The target is a NUDIX domain-containing protein from Actinomycetes.

Target sequence: MTLTGEQVERVDEHDRVLDIVDRGEAVRRGWLHRVATVVCRDPGGRILVHRRPEHVTRFPGQYNWLLGGAVEAGESYEEAATRELKEELGIRATVRFAFKYLCRGEISPYWLGVHEAVVDGDTTPDPSEIAWHDWLPEAELRQRLWQWPFVSDSREAYTKYTELPENLQPRPPSHP

Starting minibinder sequence: GLKLLTPAEAHRTLRNEMPPSEIDKLNAKFEVFAEPNPDGKISIWLRRHGEKDPPMGVFTVEPN

A model of the two together, with the target as the first chain:
Amino acid sequence: MTLTGEQVERVDEHDRVLDIVDRGEAVRRGWLHRVATVVCRDPGGRILVHRRPEHVTRFPGQYNWLLGGAVEAGESYEEAATRELKEELGIRATVRFAFKYLCRGEISPYWLGVHEAVVDGDTTPDPSEIAWHDWLPEAELRQRLWQWPFVSDSREAYTKYTELPENLQPRPPSHP
Amino acid sequence: GLKLLTPAEAHRTLRNEMPPSEIDKLNAKFEVFAEPNPDGKISIWLRRHGEKDPPMGVFTVEPN
Repeated sequence: MTLTGEQVERVDEHDRVLDIVDRGEAVRRGWLHRVATVVCRDPGGRILVHRRPEHVTRFPGQYNWLLGGAVEAGESYEEAATRELKEELGIRATVRFAFKYLCRGEISPYWLGVHEAVVDGDTTPDPSEIAWHDWLPEAELRQRLWQWPFVSDSREAYTKYTELPENLQPRPPSHP
Repeated sequence: GLKLLTPAEAHRTLRNEMPPSEIDKLNAKFEVFAEPNPDGKISIWLRRHGEKDPPMGVFTVEPN
């Protein structure tokens, strides 16, 4: 029995749980698993954009507007999104589900759950995950998606995000 | 299983979530699917007309 690998739930094309498997094996075999991500906004509505370290195996030096990672076995999407915010930014924030879809992915397919969170206050970015970050107005993000080397999965996710009617997308409460 | 809704079924299912004109726009752009959940709520999924990928999961609603 291998005890060193991350355990995830393998799912079908309707996001129904089939069994628990090693994440590395799921990626190698093309088995679907769940990934939870968060659009982090400041109170002014700017979006956190970050760049991956140059020396990581997957997507080195590429940009993303989503933070997150694999959903561990026994976690919901929301629990994983909350955990990933703590791990990657050192914060606790309420997340709100926006949508999920079957992402074909550059490396392997997975179910991508996208959530939103409002981040107010200091963060502690994990340098092993985040080499650079900034808070961009959404209009600037739309430009940078086509100017900067963004993870291709994140471009696709943004296209899906913008296809939803505005009144169906979760939004932070308005504040004066 | 996901159940593909007719436009009339989509109107009945979503009447408490958005105005009829927004439901019309939704039906025009997307196939709308309903999935009953064990807790009694209904999950709503959307797929653009003509697309072959599985639909996107977008929200849940109370049954009418």

All structures and effects on binding described here came from a prediction model, not from laboratory measurement.

Trial 1 made the changes E22L+K29R+F30A+E35L, which were predicted to make binding far weaker than that of the parent sequence (the best design so far, here the starting one). In the parent, binder K29 hydrogen-bonded to the backbone of target E163, and binder E35 formed a salt bridge with target R16. Binder E22 and F30 only grazed target N167 and E163, respectively. Leucine cannot keep a salt bridge, and alanine removes most of the bulk at position 30, but the variant could not be placed reliably on the target, so no single change could be blamed.

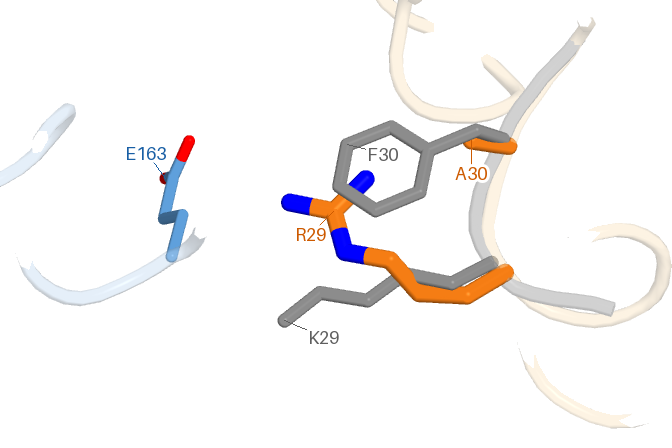
K29R and F30A near target E163, with the variant laid onto the parent's pose, old side chains in gray, new ones in orange and target residues in blue. Dashes in these pictures mark polar contacts in a single prediction; the text follows the consensus of the predictions, so the two can differ.

In trial 2, the E35D+R48N+M56D+V58Y variant was modelled as engaging the target far less strongly than the parent sequence did. Binder M56 had rested against target Y101, while binder V58 lay lightly over target F97, A98, F99 and L164. A charged aspartate and a bulky tyrosine may have fitted this largely hydrophobic patch poorly. The trial also shortened the salt-bridging E35 and removed the positive charge of binder R48 near target E163. With no dependable pose, these explanations could not be separated.

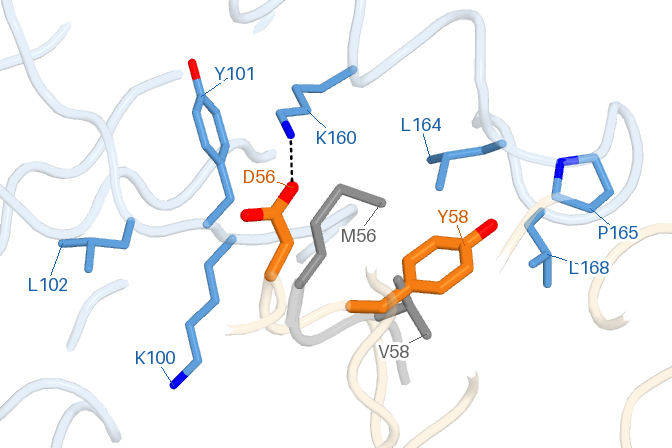
M56D and V58Y among target residues including K100, Y101, K160 and L164.

For trial 3, F30V+E35L+E51D+P55Y, the computed binding result was a large loss. Both binder glutamates had formed salt bridges, E35 with target R16 and E51 with target K160. Leucine removed one charge, and aspartate shortened the reach of the other. Binder F30 and P55 had only brushed target E163 and W111. The model found no convincing placement, leaving each change's share unknown.

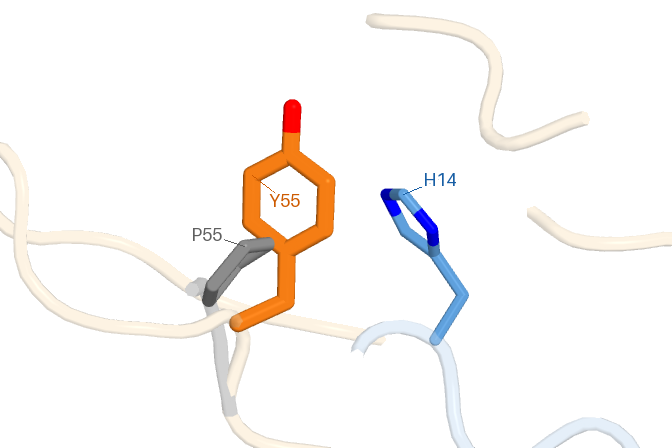
P55Y, shown with target H14.

With L2D+E35D+E51Q+G57A in trial 4, the interface was predicted to bind far worse. Binder L2 had leaned on target H14, and the backbone of binder G57 had hydrogen-bonded to that of target K100. The changes put a charge into the first contact and a methyl group beside the second, while altering the same two salt-bridging glutamates. Any of these could have mattered, and again there was no trustworthy complex to inspect.

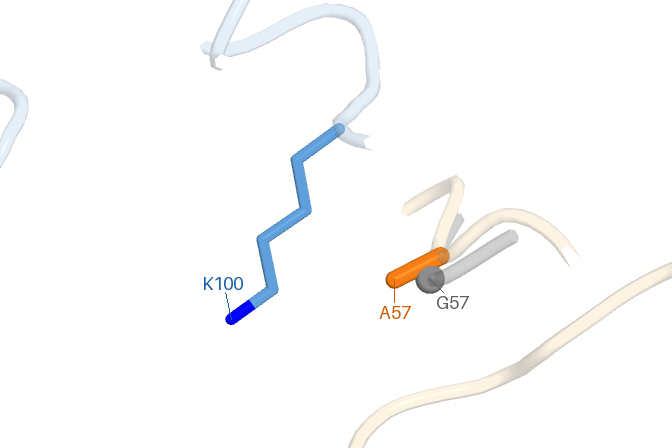
G57A next to target K100.

In trial 5, predicted engagement by the E22R variant stayed about the same. The glutamate, in the binder's second helix, had only skimmed target N167, whereas the longer arginine lay against it. That a charge reversal and a fuller contact made so little difference suggested a peripheral position. The change was not kept.

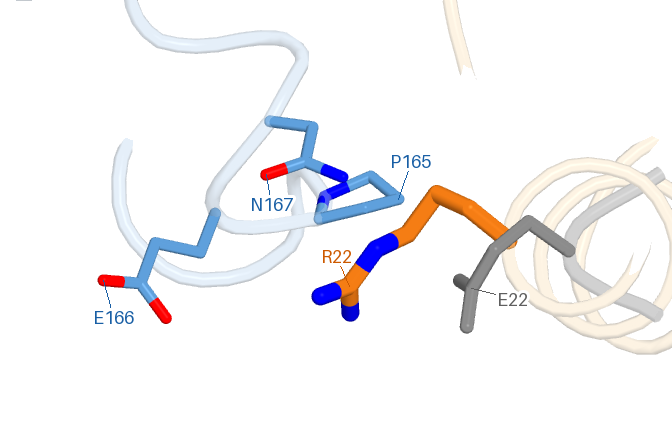
E22R near target P165, E166 and N167.

Trial 6 tested F59L, and predicted affinity went up. The phenylalanine, in the binder's third strand, had sat against target L168, while the leucine made only light contact with L168 and F97. A smaller, nonaromatic side chain may have settled more easily while keeping the site hydrophobic, though the contacts alone did not explain the gain. F59L became part of the parent sequence.

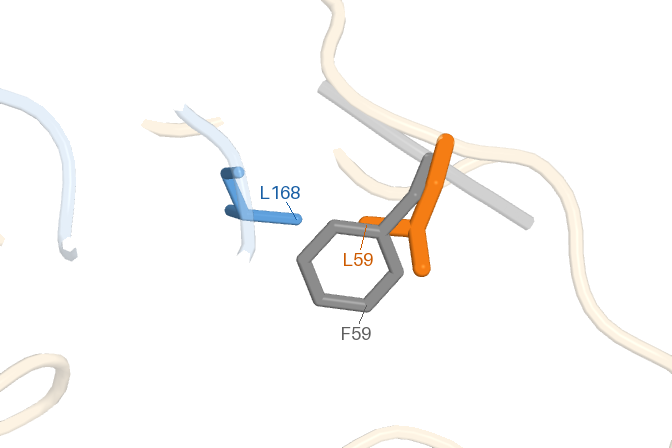
F59L beside target L168.

Trial 7, S21D, was predicted to leave binding essentially unchanged. Neither serine nor aspartate at this position in the binder's second helix made a lasting contact with the target, so the added charge presumably had little to act on. The parent sequence stayed as it was.

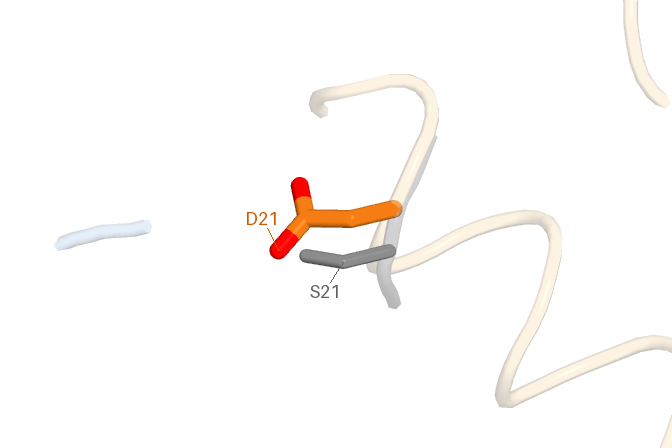
S21D, with no target residue close enough to be drawn.

In trial 8, the F30N variant engaged the target less strongly than the parent sequence did, according to the prediction. In this parent, F30 in the binder's first strand lay against target E163. Asparagine lost that contact, and the hydrogen bond from neighbouring binder K29 to the E163 backbone went too. Binder M56 gained contact with target K160, but this did not compensate. The small polar side chain probably could not replace the ring's broad surface.

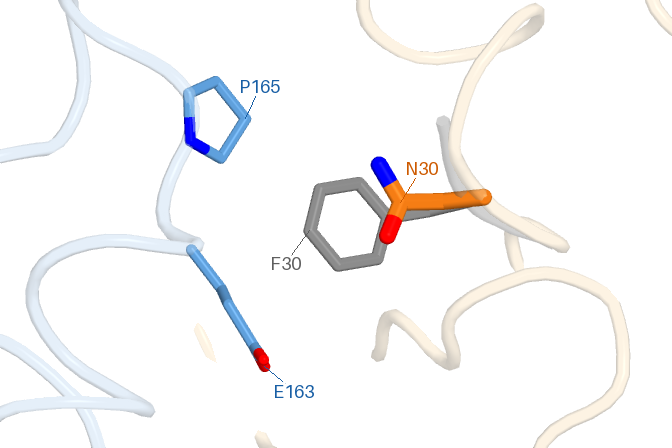
F30N near target E163 and P165.

The predicted result for trial 9, L26M+R48D+E51P+G57S, was a large loss of binding. In the parent sequence, binder R48 and E51 formed salt bridges with target E163 and K160, two residues of one helix. R48D put a like charge opposite E163, and E51P removed the partner of K160. The other changes altered binder L26, which rested on target P165, and added a side chain at the backbone link to target K100. No reliable pose emerged, so the harm could not be apportioned.

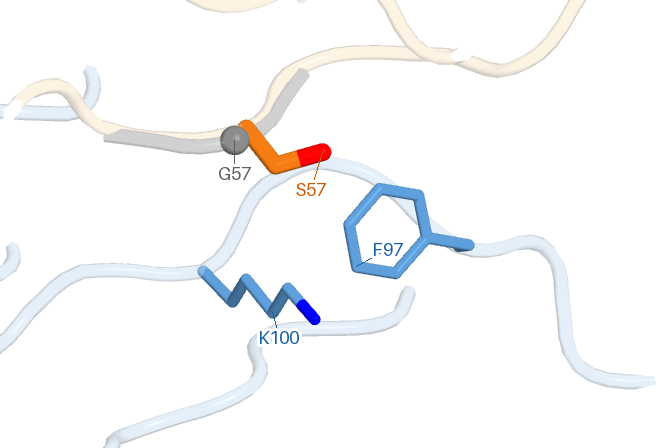
G57S near target F97 and K100.

With P55Y alone, in trial 10, the modelled interface bound worse. The binder's loop proline had just grazed target W111. Tyrosine reached target K100, Y101, L102 and W111, but touched each only lightly. Elsewhere, binder M56 met target K160, and binder E22 came close to the like-charged target E166. Proline restricts the backbone, and losing that restraint may have cost more than the glancing contacts returned.

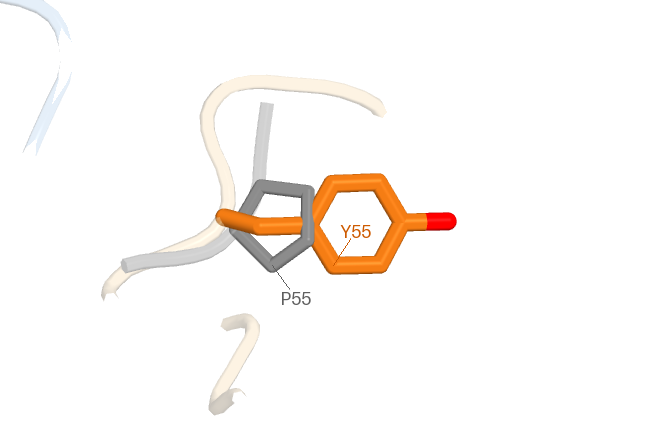
P55Y, with no target residue near enough to appear.

In trial 11, predicted engagement by the G57I variant fell sharply. The backbone hydrogen bond to target K100 survived, and the isoleucine added contacts with target K100 and W111, while binder F30 gained one with target P165. However, binder W45, which had lain against both K100 and W111, lost its contact with K100. The branched side chain probably intruded on space the tryptophan used. A need for glycine here would also fit the poor predictions for variants carrying G57A and G57S, although those included other changes.

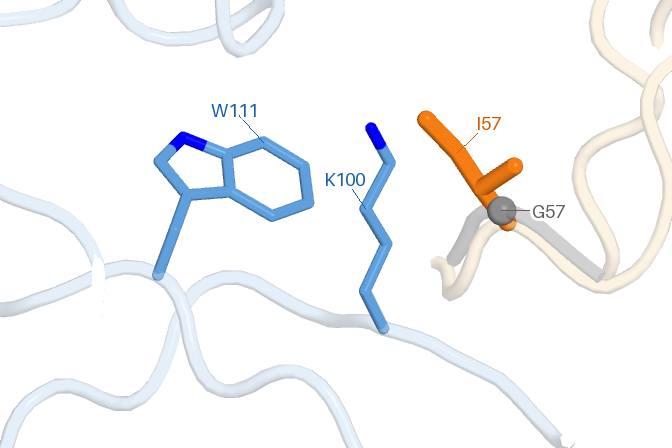
G57I beside target K100 and W111.

Trial 12 tested E35Y, and predicted affinity went down. The salt bridge from the binder's first strand to target R16 gave way to a faint tyrosine contact, and a new contact between binder F30 and target P165 did not make up for it. Losing the charge pair was a plausible cause, though tyrosine's bulk could also have contributed.

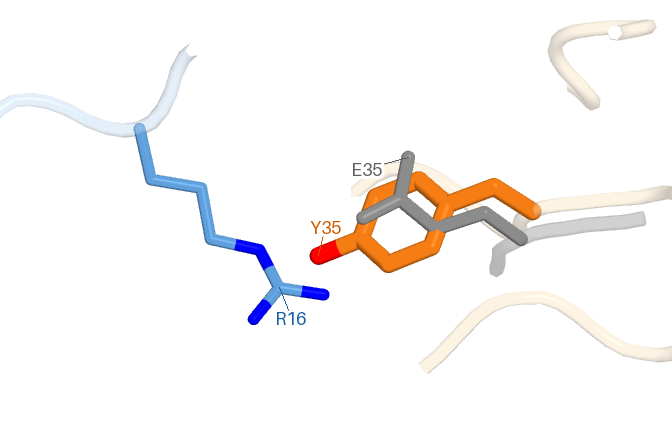
E35Y beside target R16.

Trial 13, M56L, was predicted to make binding far weaker. The methionine in the binder's loop had lain against target Y101 and L164, whereas leucine contacted F99, Y101 and K160. The effects spread: binder K29 and F30 lost their hold on target E163, and binder P54 left target L102, while binder F30 and L46 met target P165. Hydrophobicity alone was evidently not enough. Methionine's long, flexible, unbranched chain may have fitted where leucine forced the interface to shift.

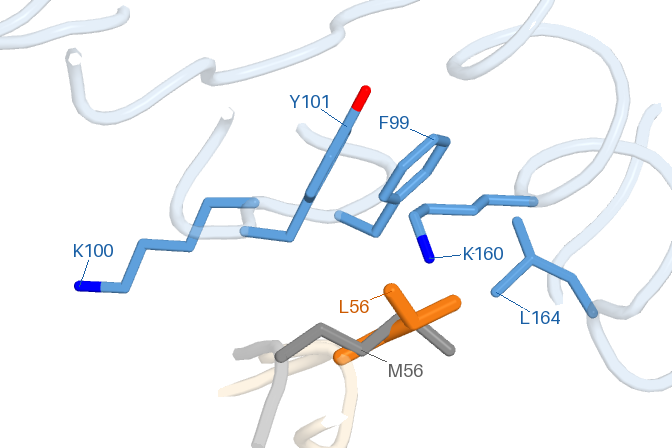
M56L among target F99, K100, Y101, K160 and L164.

In trial 14, the F30L variant was computed to engage the target less strongly than the parent sequence did. Leucine kept only a marginal contact with target E163, and binder K29 again lost its hydrogen bond to that residue's backbone. Since both a polar and a hydrophobic replacement fared worse, the size and flat shape of phenylalanine seemed to be what counted.

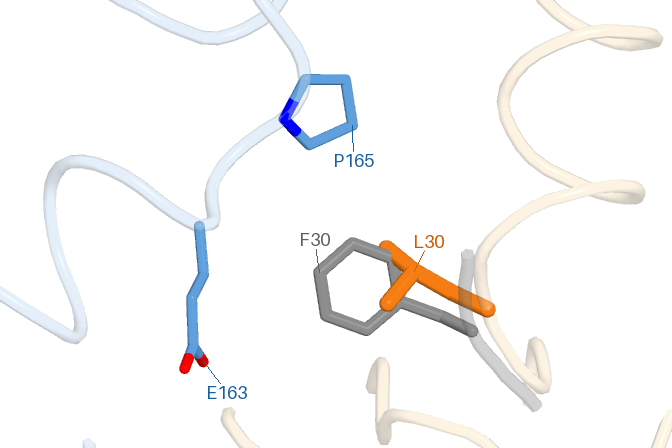
F30L near target E163 and P165.

For trial 15, V58P, the predicted binding result was a gain. The binder's valine had loosely touched target F97, A98, F99, L164 and L168, while proline sat firmly against F97 and K100. Binder E17 gained contact with target L168, and binder P54 with target E13 and W111. Proline may have held the loop in a shape suited to the target's strand, right beside the G57 backbone bond. The gain came despite loss of the binder's K29 hydrogen bond and E35 salt bridge, so neither was indispensable, and their loss may not fully explain the earlier setbacks. V58P was carried forward.

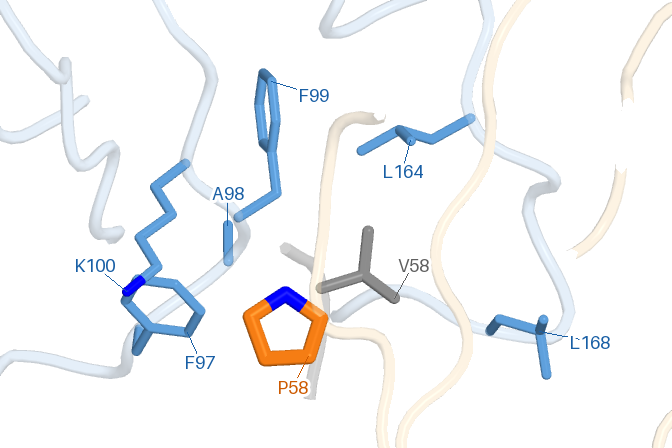
V58P among target residues including F97, K100, L164 and L168.

With T13V+P20E+S21D+T60E in trial 16, the interface was predicted to bind better. Binder positions 13, 20 and 21, all helical, had no persistent target contact before or after. T60, in the third strand, had none either, but E60 formed a backbone hydrogen bond with target Q169 and lay along target R171, making a salt bridge with it. Binder L14 also gained contact with target L168, while binder L59 lost contact with target L164. Glutamate's reach and charge made T60E the likeliest contributor, and S21D had been neutral in an earlier parent, but no variant isolated T60E. All four changes were kept.

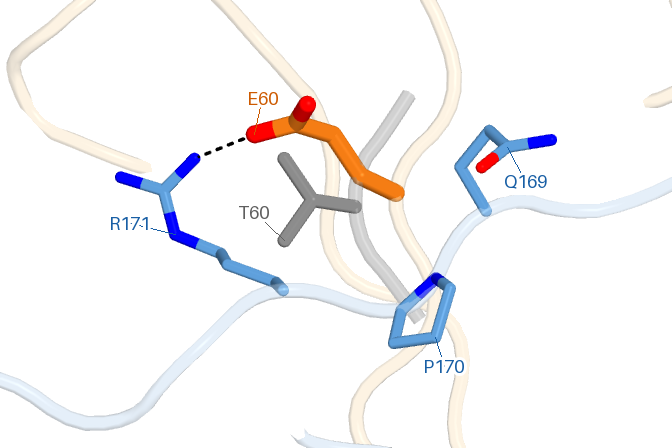
T60E beside target Q169, P170 and R171.

The best design overall was therefore T13V+P20E+S21D+V58P+F59L+T60E, with a confidently modelled interface and far better predicted binding than the starting design.

Final minibinder sequence: GLKLLTPAEAHRVLRNEMPEDEIDKLNAKFEVFAEPNPDGKISIWLRRHGEKDPPMGPLEVEPN

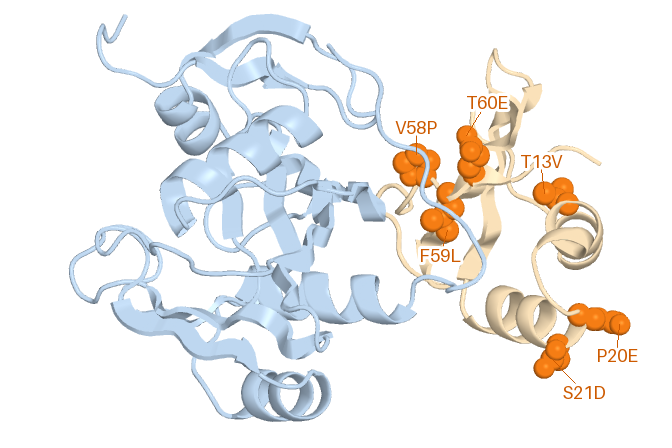
The whole final complex, with the target in pale blue, the binder in pale orange and side chains that differ from the start as orange spheres.

The predictions favored a binder that fitted closely along the target's strand from F97 to L102 and against its stretch from K160 to R171. At the centre, they favored flexible methionine at binder position 56, glycine at 57 for a backbone bond to target K100, proline at 58 and leucine over phenylalanine at 59. Proline at 55 and phenylalanine at 30, against target E163, were worth keeping. Although never tested alone, binder W45 covered target K100 and W111, binder L26 and L46 covered target P165, and binder L14 and M18 covered target L168.

Around this core, the best model paired opposite charges: binder R48 with target E163, E51 with K160, D53 with R104, and D39 and E60 with R171. Binder positions 21 and 22 tolerated the charge changes tried. The predictions argued against a bulky side chain at 57, leucine at 56, smaller residues at 30 and tyrosine at 35 or 55. They favored a close fit in the central loop over added contacts that displaced their neighbours.